The starting design is a 77-residue helical minibinder that lays its second helix across a helix-turn-helix protein from Burkholderiales, with its third helix in support.

Target: MAGRGRYKVDRRDAGSFIQLPLAVLNSAAYLRLSASAKVLLIDVVSQYKGDNNGKLLTGWRIMSEDRGWTSRTTLFKAKTELLDSGLLFETRKGARPNKSSWCAATWWALDWTPDMDIKEQSFPRGQYRDRQPVKINPLSPETGQARAA

Starting binder: QEELDEEDERLLEEAERMLYALAGRAGSDASAEEVDEMEEELFMELYRKAKASGNPALKEALLELFEDIVERYYRAR

Predicted structure:
Amino acid sequence: MAGRGRYKVDRRDAGSFIQLPLAVLNSAAYLRLSASAKVLLIDVVSQYKGDNNGKLLTGWRIMSEDRGWTSRTTLFKAKTELLDSGLLFETRKGARPNKSSWCAATWWALDWTPDMDIKEQSFPRGQYRDRQPVKINPLSPETGQARAA
Amino acid sequence: QEELDEEDERLLEEAERMLYALAGRAGSDASAEEVDEMEEELFMELYRKAKASGNPALKEALLELFEDIVERYYRAR
Repeated sequence: MAGRGRYKVDRRDAGSFIQLPLAVLNSAAYLRLSASAKVLLIDVVSQYKGDNNGKLLTGWRIMSEDRGWTSRTTLFKAKTELLDSGLLFETRKGARPNKSSWCAATWWALDWTPDMDIKEQSFPRGQYRDRQPVKINPLSPETGQARAA
Repeated sequence: QEELDEEDERLLEEAERMLYALAGRAGSDASAEEVDEMEEELFMELYRKAKASGNPALKEALLELFEDIVERYYRAR
């Protein structure tokens, strides 16, 4: 790397990347997510810039226009899976008009601001390690996989 | 545990009324952006109420109701 950096070919594409720790990807919280919830997690955390964990967006307009989502119900259900799993935490409730819901990934420190609905010290960092969805019931023989959705 | 008690059924009836009222607002002069915001706000409110109840059957019933009204009834084009 030193001497002649410009002739060294990086083995990776140039540019920013998403930091997804293997501890997260191997967690029960992540492994139990639907395919859509796994995709939503990627689309949410790709917004991270190093200083905005707590203002990540999940809204329909951004996801449908910028990230290719085509079903509101699928998007909203994926969001609730992430919240239930403890991988994502809602730091500000959305409200009309134009007040977006804000979220944080729980494996990063919260980039707290006073306009959030939570005190900084109340942020449940690492919450995904403690949660297992009670709805392992969807794995129950008769009703679990109905996913009427 | 898998059954809806009387309180759960009242919540479902209330949710149904709110969803049909939203559908009526979507057919009026509300903008598409306003309707999108109202839908997400309502969905999250229903989700929080179902979570507070602790009854997985209620949560499933609310999601089915949302799909029946929002995805199939008035968003199908």

The binder's Phe43 and Phe66 rest against target Phe76, while its Asp36, Glu39 and Glu41 pair with target arginines. All structures and binding effects here come from computation rather than measurement. Each candidate is built on, and compared with, the best design so far, the incumbent.

## Candidate 1

Is p.Arg25Lys, in helix 1, favourable or unfavourable for binding?

Result: Neither; it is predicted to be neutral. Arg25 sits near the like charge of target Arg96, whereas lysine makes no steady contact, so any repulsion relieved seems minor. The incumbent stays.

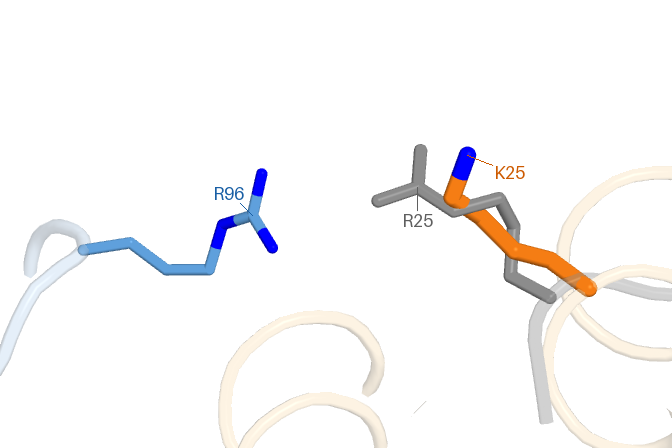
Substitution p.Arg25Lys near target Arg96, with the old side chain gray, the new one orange and target residues blue. Here and below, any dashes link polar atoms that lie close in one sampled model; only those that persist from model to model count as bonds in the text.

## Candidate 2

Does p.Glu67Ser, in helix 3, weaken the interaction?

Result: No, the modelled interaction tightens, giving a new incumbent. Serine still touches target Thr73 but gives up a salt bridge to target Lys77, and binder Glu33 loses its bridge to target Arg61. These losses leave the gain unexplained.

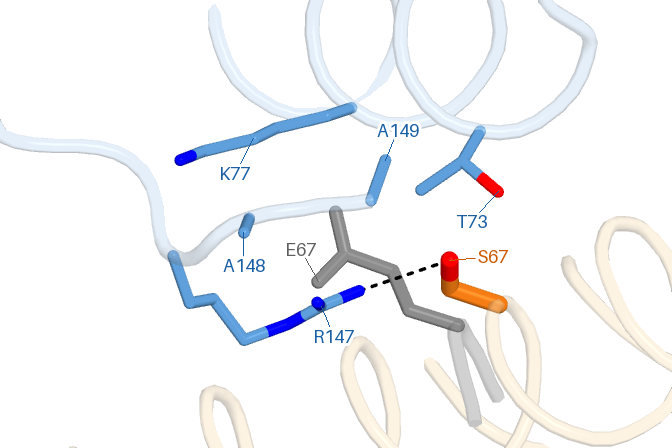
Substitution p.Glu67Ser beside target Thr73 and Lys77.

## Candidate 3

Does p.Glu41Gln, in helix 2, make the binder stick better?

Result: No, predicted binding worsens. Glutamine trades a salt bridge with target Arg96 for hydrogen bonds to the backbone of target Ala95 and Arg96. In this pose, the charge pair seems more valuable.

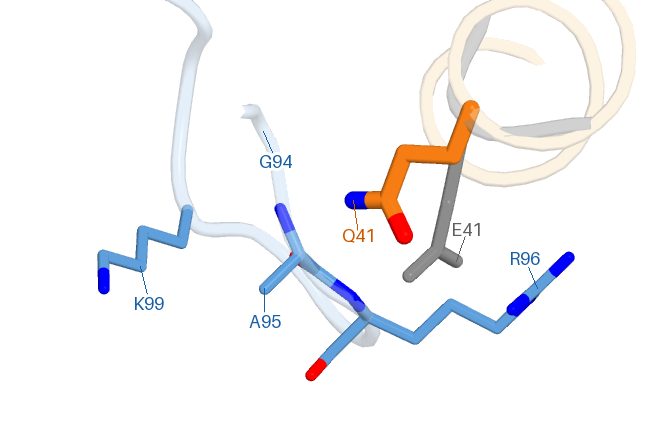
Substitution p.Glu41Gln beside target Gly94, Ala95 and Arg96.

## Candidate 4

Does p.Tyr74Phe, in the binder's tail, gain or lose affinity?

Result: It loses predicted affinity. Neither ring holds a steady target contact, so the contacts do not explain the cost of removing the hydroxyl.

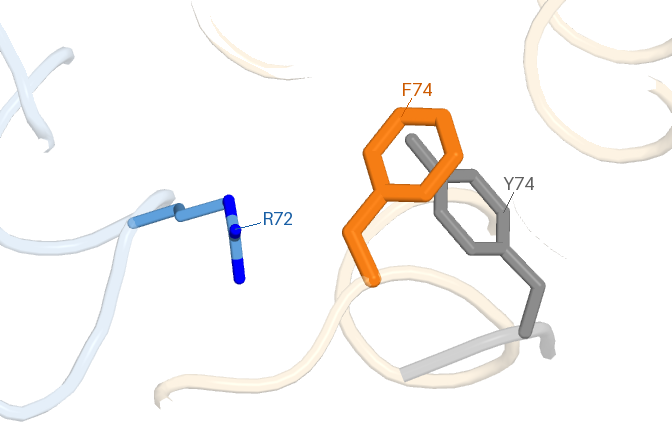
Substitution p.Tyr74Phe near target Arg72, with the old binder overlaid on the new pose.

## Candidate 5

Would the binder bind better or worse after p.Ser67Ala?

Result: Neither; binding is expected to be similar. Both small residues touch target Thr73, suggesting that the hydroxyl is dispensable here. Ser67 stays.

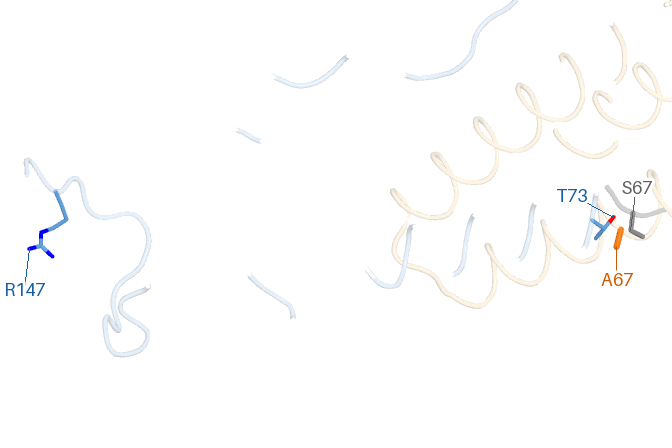
Substitution p.Ser67Ala beside target Thr73.

## Candidate 6

Are p.Met38Asp, p.Arg48Gln and p.Glu71Tyr together favourable or unfavourable?

Result: Strongly unfavourable in the prediction, with no reliable pose. In the incumbent, Met38 leans on target Arg96, Arg48 pairs with target Glu90, and Glu71 grazes the target. Lost packing or charge pairing could be responsible, but no substitution is isolated.

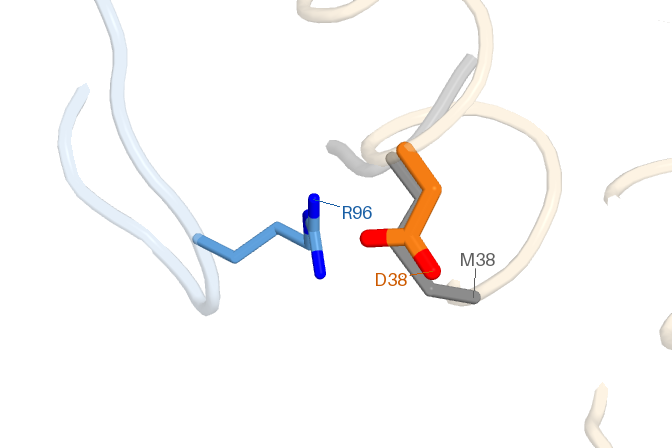
Substitution p.Met38Asp beside target Arg96.

## Candidate 7

Does p.Glu41Trp weaken the interaction?

Result: Yes, the computed interaction weakens. Tryptophan lies against target Ala95 and Arg96 but cannot form the salt bridge. As with glutamine, neutral contacts apparently fail to compensate.

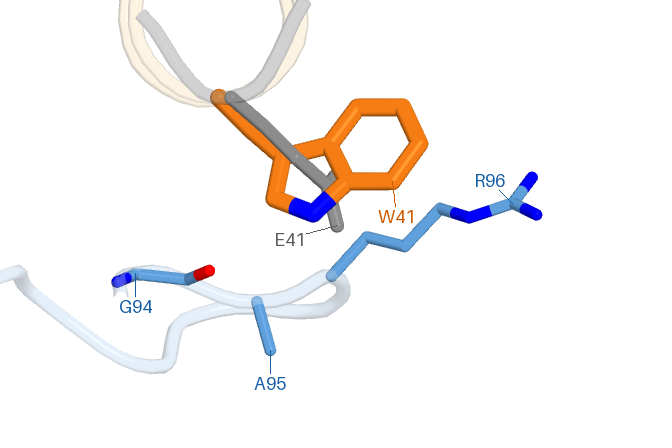
Substitution p.Glu41Trp beside target Ala95 and Arg96.

## Candidate 8

Do p.Ala32Phe, p.Glu33Gln and p.Glu40Gln, all in helix 2, improve the binder's grip?

Result: No, predicted binding is far worse, and placement becomes uncertain. Ala32 has no steady partner, while Glu33 touches target Arg61 and Glu40 target Phe76. Removing two acids near a basic surface may hurt, as may the added bulk.

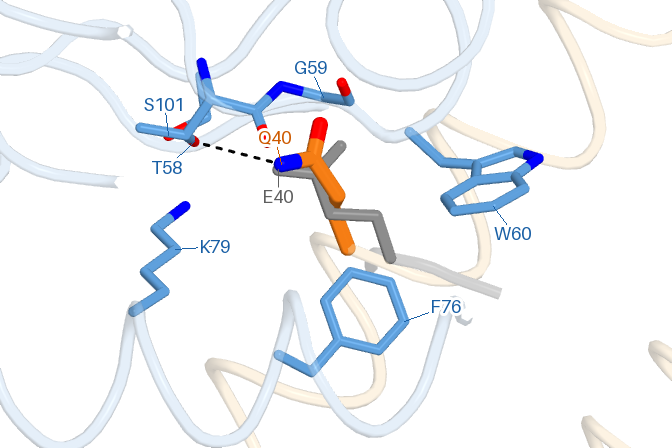
Substitution p.Glu40Gln near target Trp60, Phe76 and Lys79.

## Candidate 9

Does the p.Glu39Tyr variant gain or lose affinity?

Result: Neither; predicted affinity is about unchanged, and Glu39 stays. Tyrosine loses the salt bridge to target Arg72. Binder Glu33 regains its bridge to target Arg61, and binder Phe66 and Val70 reach target Thr73, perhaps compensating.

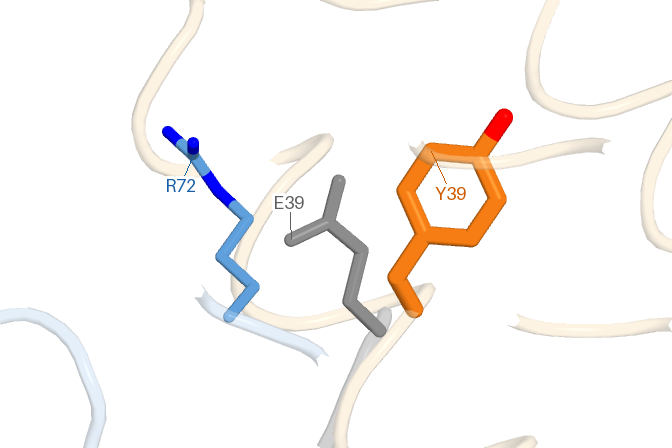
Substitution p.Glu39Tyr near target Arg72.

## Candidate 10

Would binding be better or worse after p.Asp36His, p.Phe43Arg and p.Arg72Phe?

Result: Far worse, by prediction, with no dependable pose. In the incumbent, Asp36 pairs with target Arg61 and Arg72, and Phe43 meets target Phe76 and Thr80; the binder's own Arg72 has no steady partner. Either interface substitution could account for the loss.

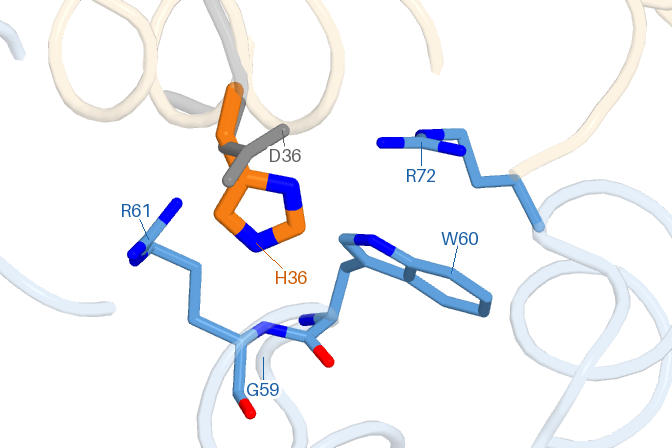
Substitution p.Asp36His near target Trp60, Arg61 and Arg72, overlaid on the incumbent's pose.

## Candidate 11

Is combining p.Glu39Leu, p.Glu40Gln and p.Glu64Arg favourable or unfavourable?

Result: Favourable, as modelled, and all three carry forward. Leu39 exchanges a salt bridge with target Arg72 for contact with target Phe76, a natural partner for a hydrophobic side chain. Gln40 touches target Phe76 and Lys79, while position 64 still lacks a steady contact. Credit cannot be divided. The pose also shifts, taking binder Glu41 from target Arg96 toward target Glu90.

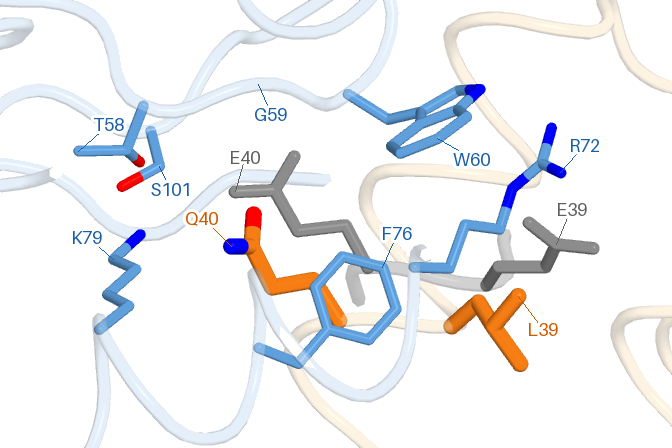
Substitutions p.Glu40Gln and p.Glu39Leu near target Arg72, Phe76 and Lys79.

## Candidate 12

Does p.Glu41Gln weaken this incumbent's interaction?

Result: No, the predicted interaction tightens, and Gln41 is kept. Glutamine removes the like charge beside target Glu90, touches target Lys93 and hydrogen-bonds to the backbone of target Gly94. Unlike in candidate 3, there is no salt bridge to sacrifice, which probably explains the reversal.

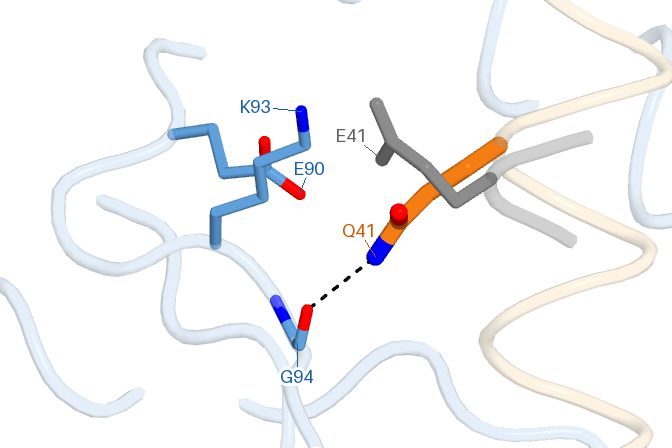
Substitution p.Glu41Gln beside target Glu90, Lys93 and Gly94.

## Candidate 13

Does p.Lys51Arg, in helix 2, make the binder stick better?

Result: No, computed binding stays roughly where it is. Either positive side chain forms a salt bridge with target Asp84. Lys51 stays.

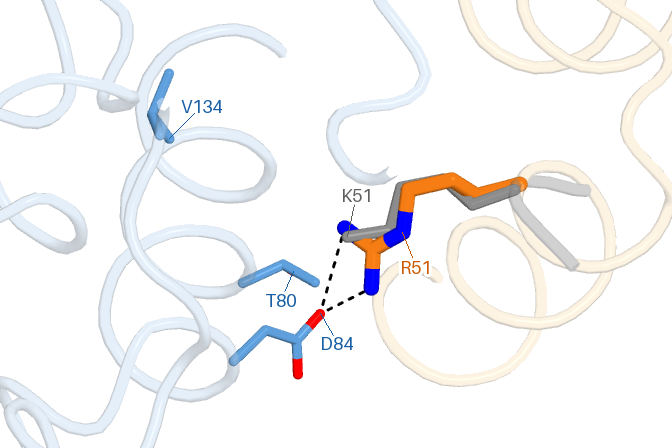
Substitution p.Lys51Arg beside target Asp84.

## Candidate 14

Does a variant with p.Asp36Asn, p.Ile69Ala and p.Tyr74Phe gain or lose affinity?

Result: It loses much predicted affinity and cannot be placed reliably. The incumbent's Asp36 and Tyr74 both engage target Arg72, whereas Ile69 has no steady target contact. The lost charge is a plausible cause, though not isolated here.

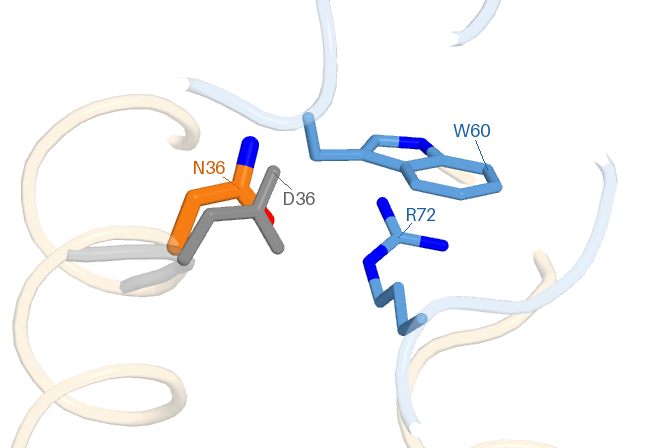
Substitution p.Asp36Asn near target Trp60 and Arg72, overlaid on the incumbent's pose.

## Candidate 15

Would the binder bind better or worse after p.Ala30Met, p.Met44Thr and p.Tyr74Phe?

Result: Better, by prediction, and all three are kept. Loop residue Met30 rests on target Arg96, which alanine only grazes, while binder Met38 loses that contact. Thr44 gives up target Leu83 but adds a hydrogen bond to target Thr80. Phe74 hydrogen-bonds through its backbone to target Arg72, needing no hydroxyl. The gain belongs to the set.

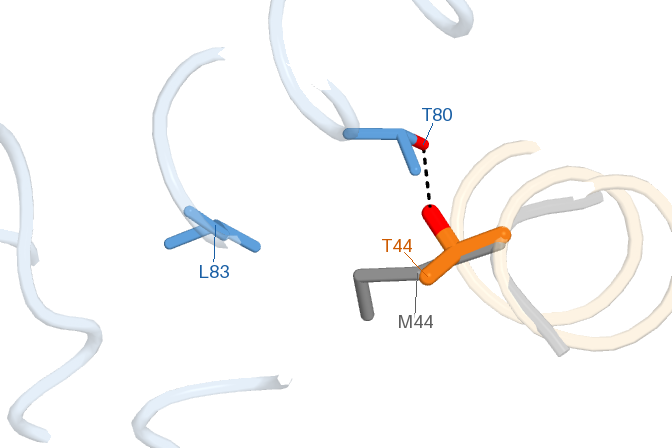
Substitution p.Met44Thr beside target Thr80 and Leu83.

## Candidate 16

Does p.Asp36Asn alone weaken the interaction?

Result: Yes, the modelled interaction weakens greatly, leaving no trustworthy pose. Asp36 touches target Trp60 and pairs with target Arg72. Asparagine is nearly the same size but neutral, so charge appears to be what matters.

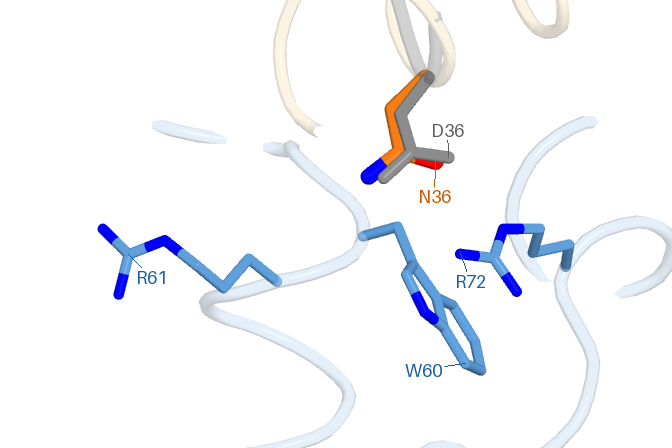
Substitution p.Asp36Asn near target Trp60, Arg61 and Arg72, overlaid on the incumbent's pose.

## Candidate 17

Do p.Ser31Thr, p.Asp36Asn and p.Arg75Ala help the binder stick?

Result: No, predicted binding is far worse, and the pose is unresolved. Loop residues Ser31 and Arg75 have little contact to lose. Removing the Asp36 salt bridge probably suffices, given candidate 16.

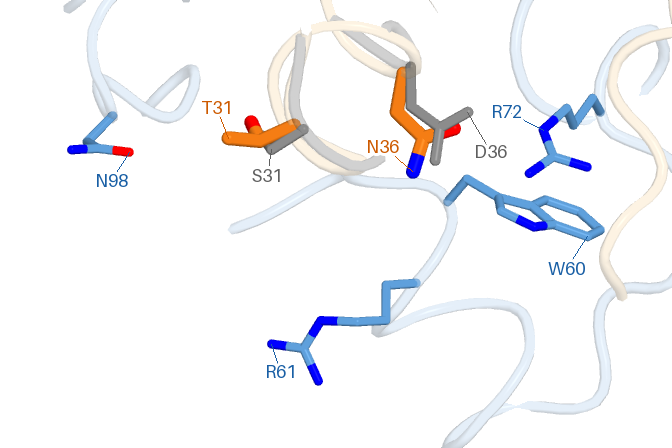
Substitutions p.Asp36Asn and p.Ser31Thr with target Trp60, Arg72 and Asn98, overlaid on the incumbent's pose.

## Candidate 18

Is p.Glu37Gln, in helix 2, favourable or unfavourable?

Result: It is predicted to be strongly unfavourable, with uncertain placement. Glu37 nestles against target Gly94, Ser100 and Ser101, hydrogen-bonding to the Ser101 backbone. This loop may need a charged acceptor, which an amide imitates poorly.

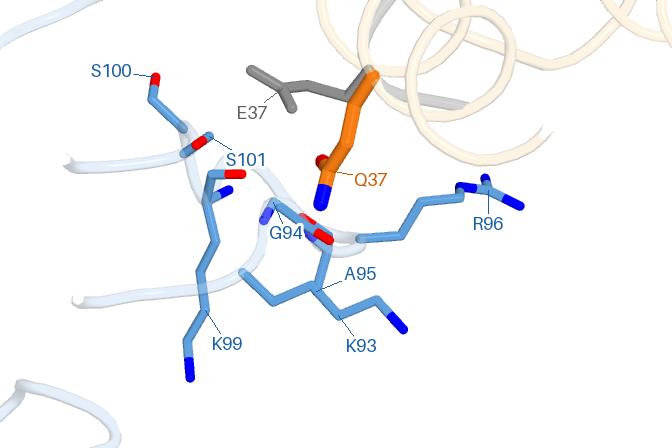
Substitution p.Glu37Gln near target Gly94, Ser100 and Ser101, overlaid on the incumbent's pose.

## What does this target want?

The best design is candidate 15, predicted to bind far better than the start, with a confidently modelled interface.

Final binder: QEELDEEDERLLEEAERMLYALAGRAGSDMSAEEVDEMLQQLFTELYRKAKASGNPALKEALLRLFSDIVERYFRAR

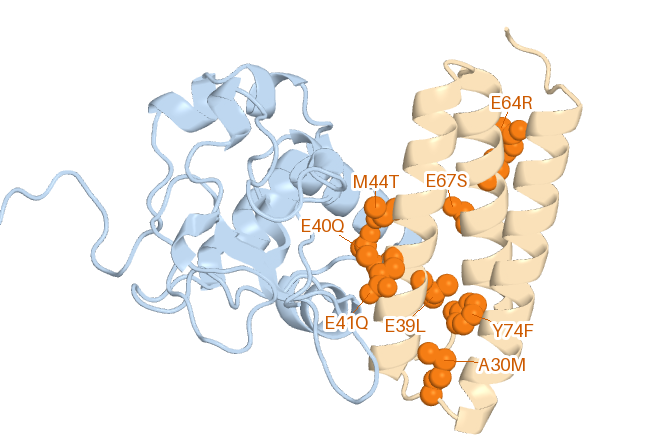
The final complex, with the target pale blue, the binder pale orange and side chains that differ from the start as orange spheres.

Above all, the predictions favour acids at binder positions 36 and 37, facing target Arg72 and the loop around target Ser101. Around target Phe76, they favour a set of hydrophobic Leu39, Phe43 and Phe66 with neutral Gln40, although individual contributions are unresolved. Binder Met30, Thr44 and Phe74 are likewise supported only as a group. Position 67 suits a small side chain, and position 51 accepts lysine or arginine opposite target Asp84.

Binder position 41 depends on the pose: glutamate is favoured when it reaches target Arg96, and glutamine when it faces target Glu90. The predictions argue against giving up that salt bridge while it exists and, most strongly, against neutralising binder Asp36 or Glu37, even with their matching amides.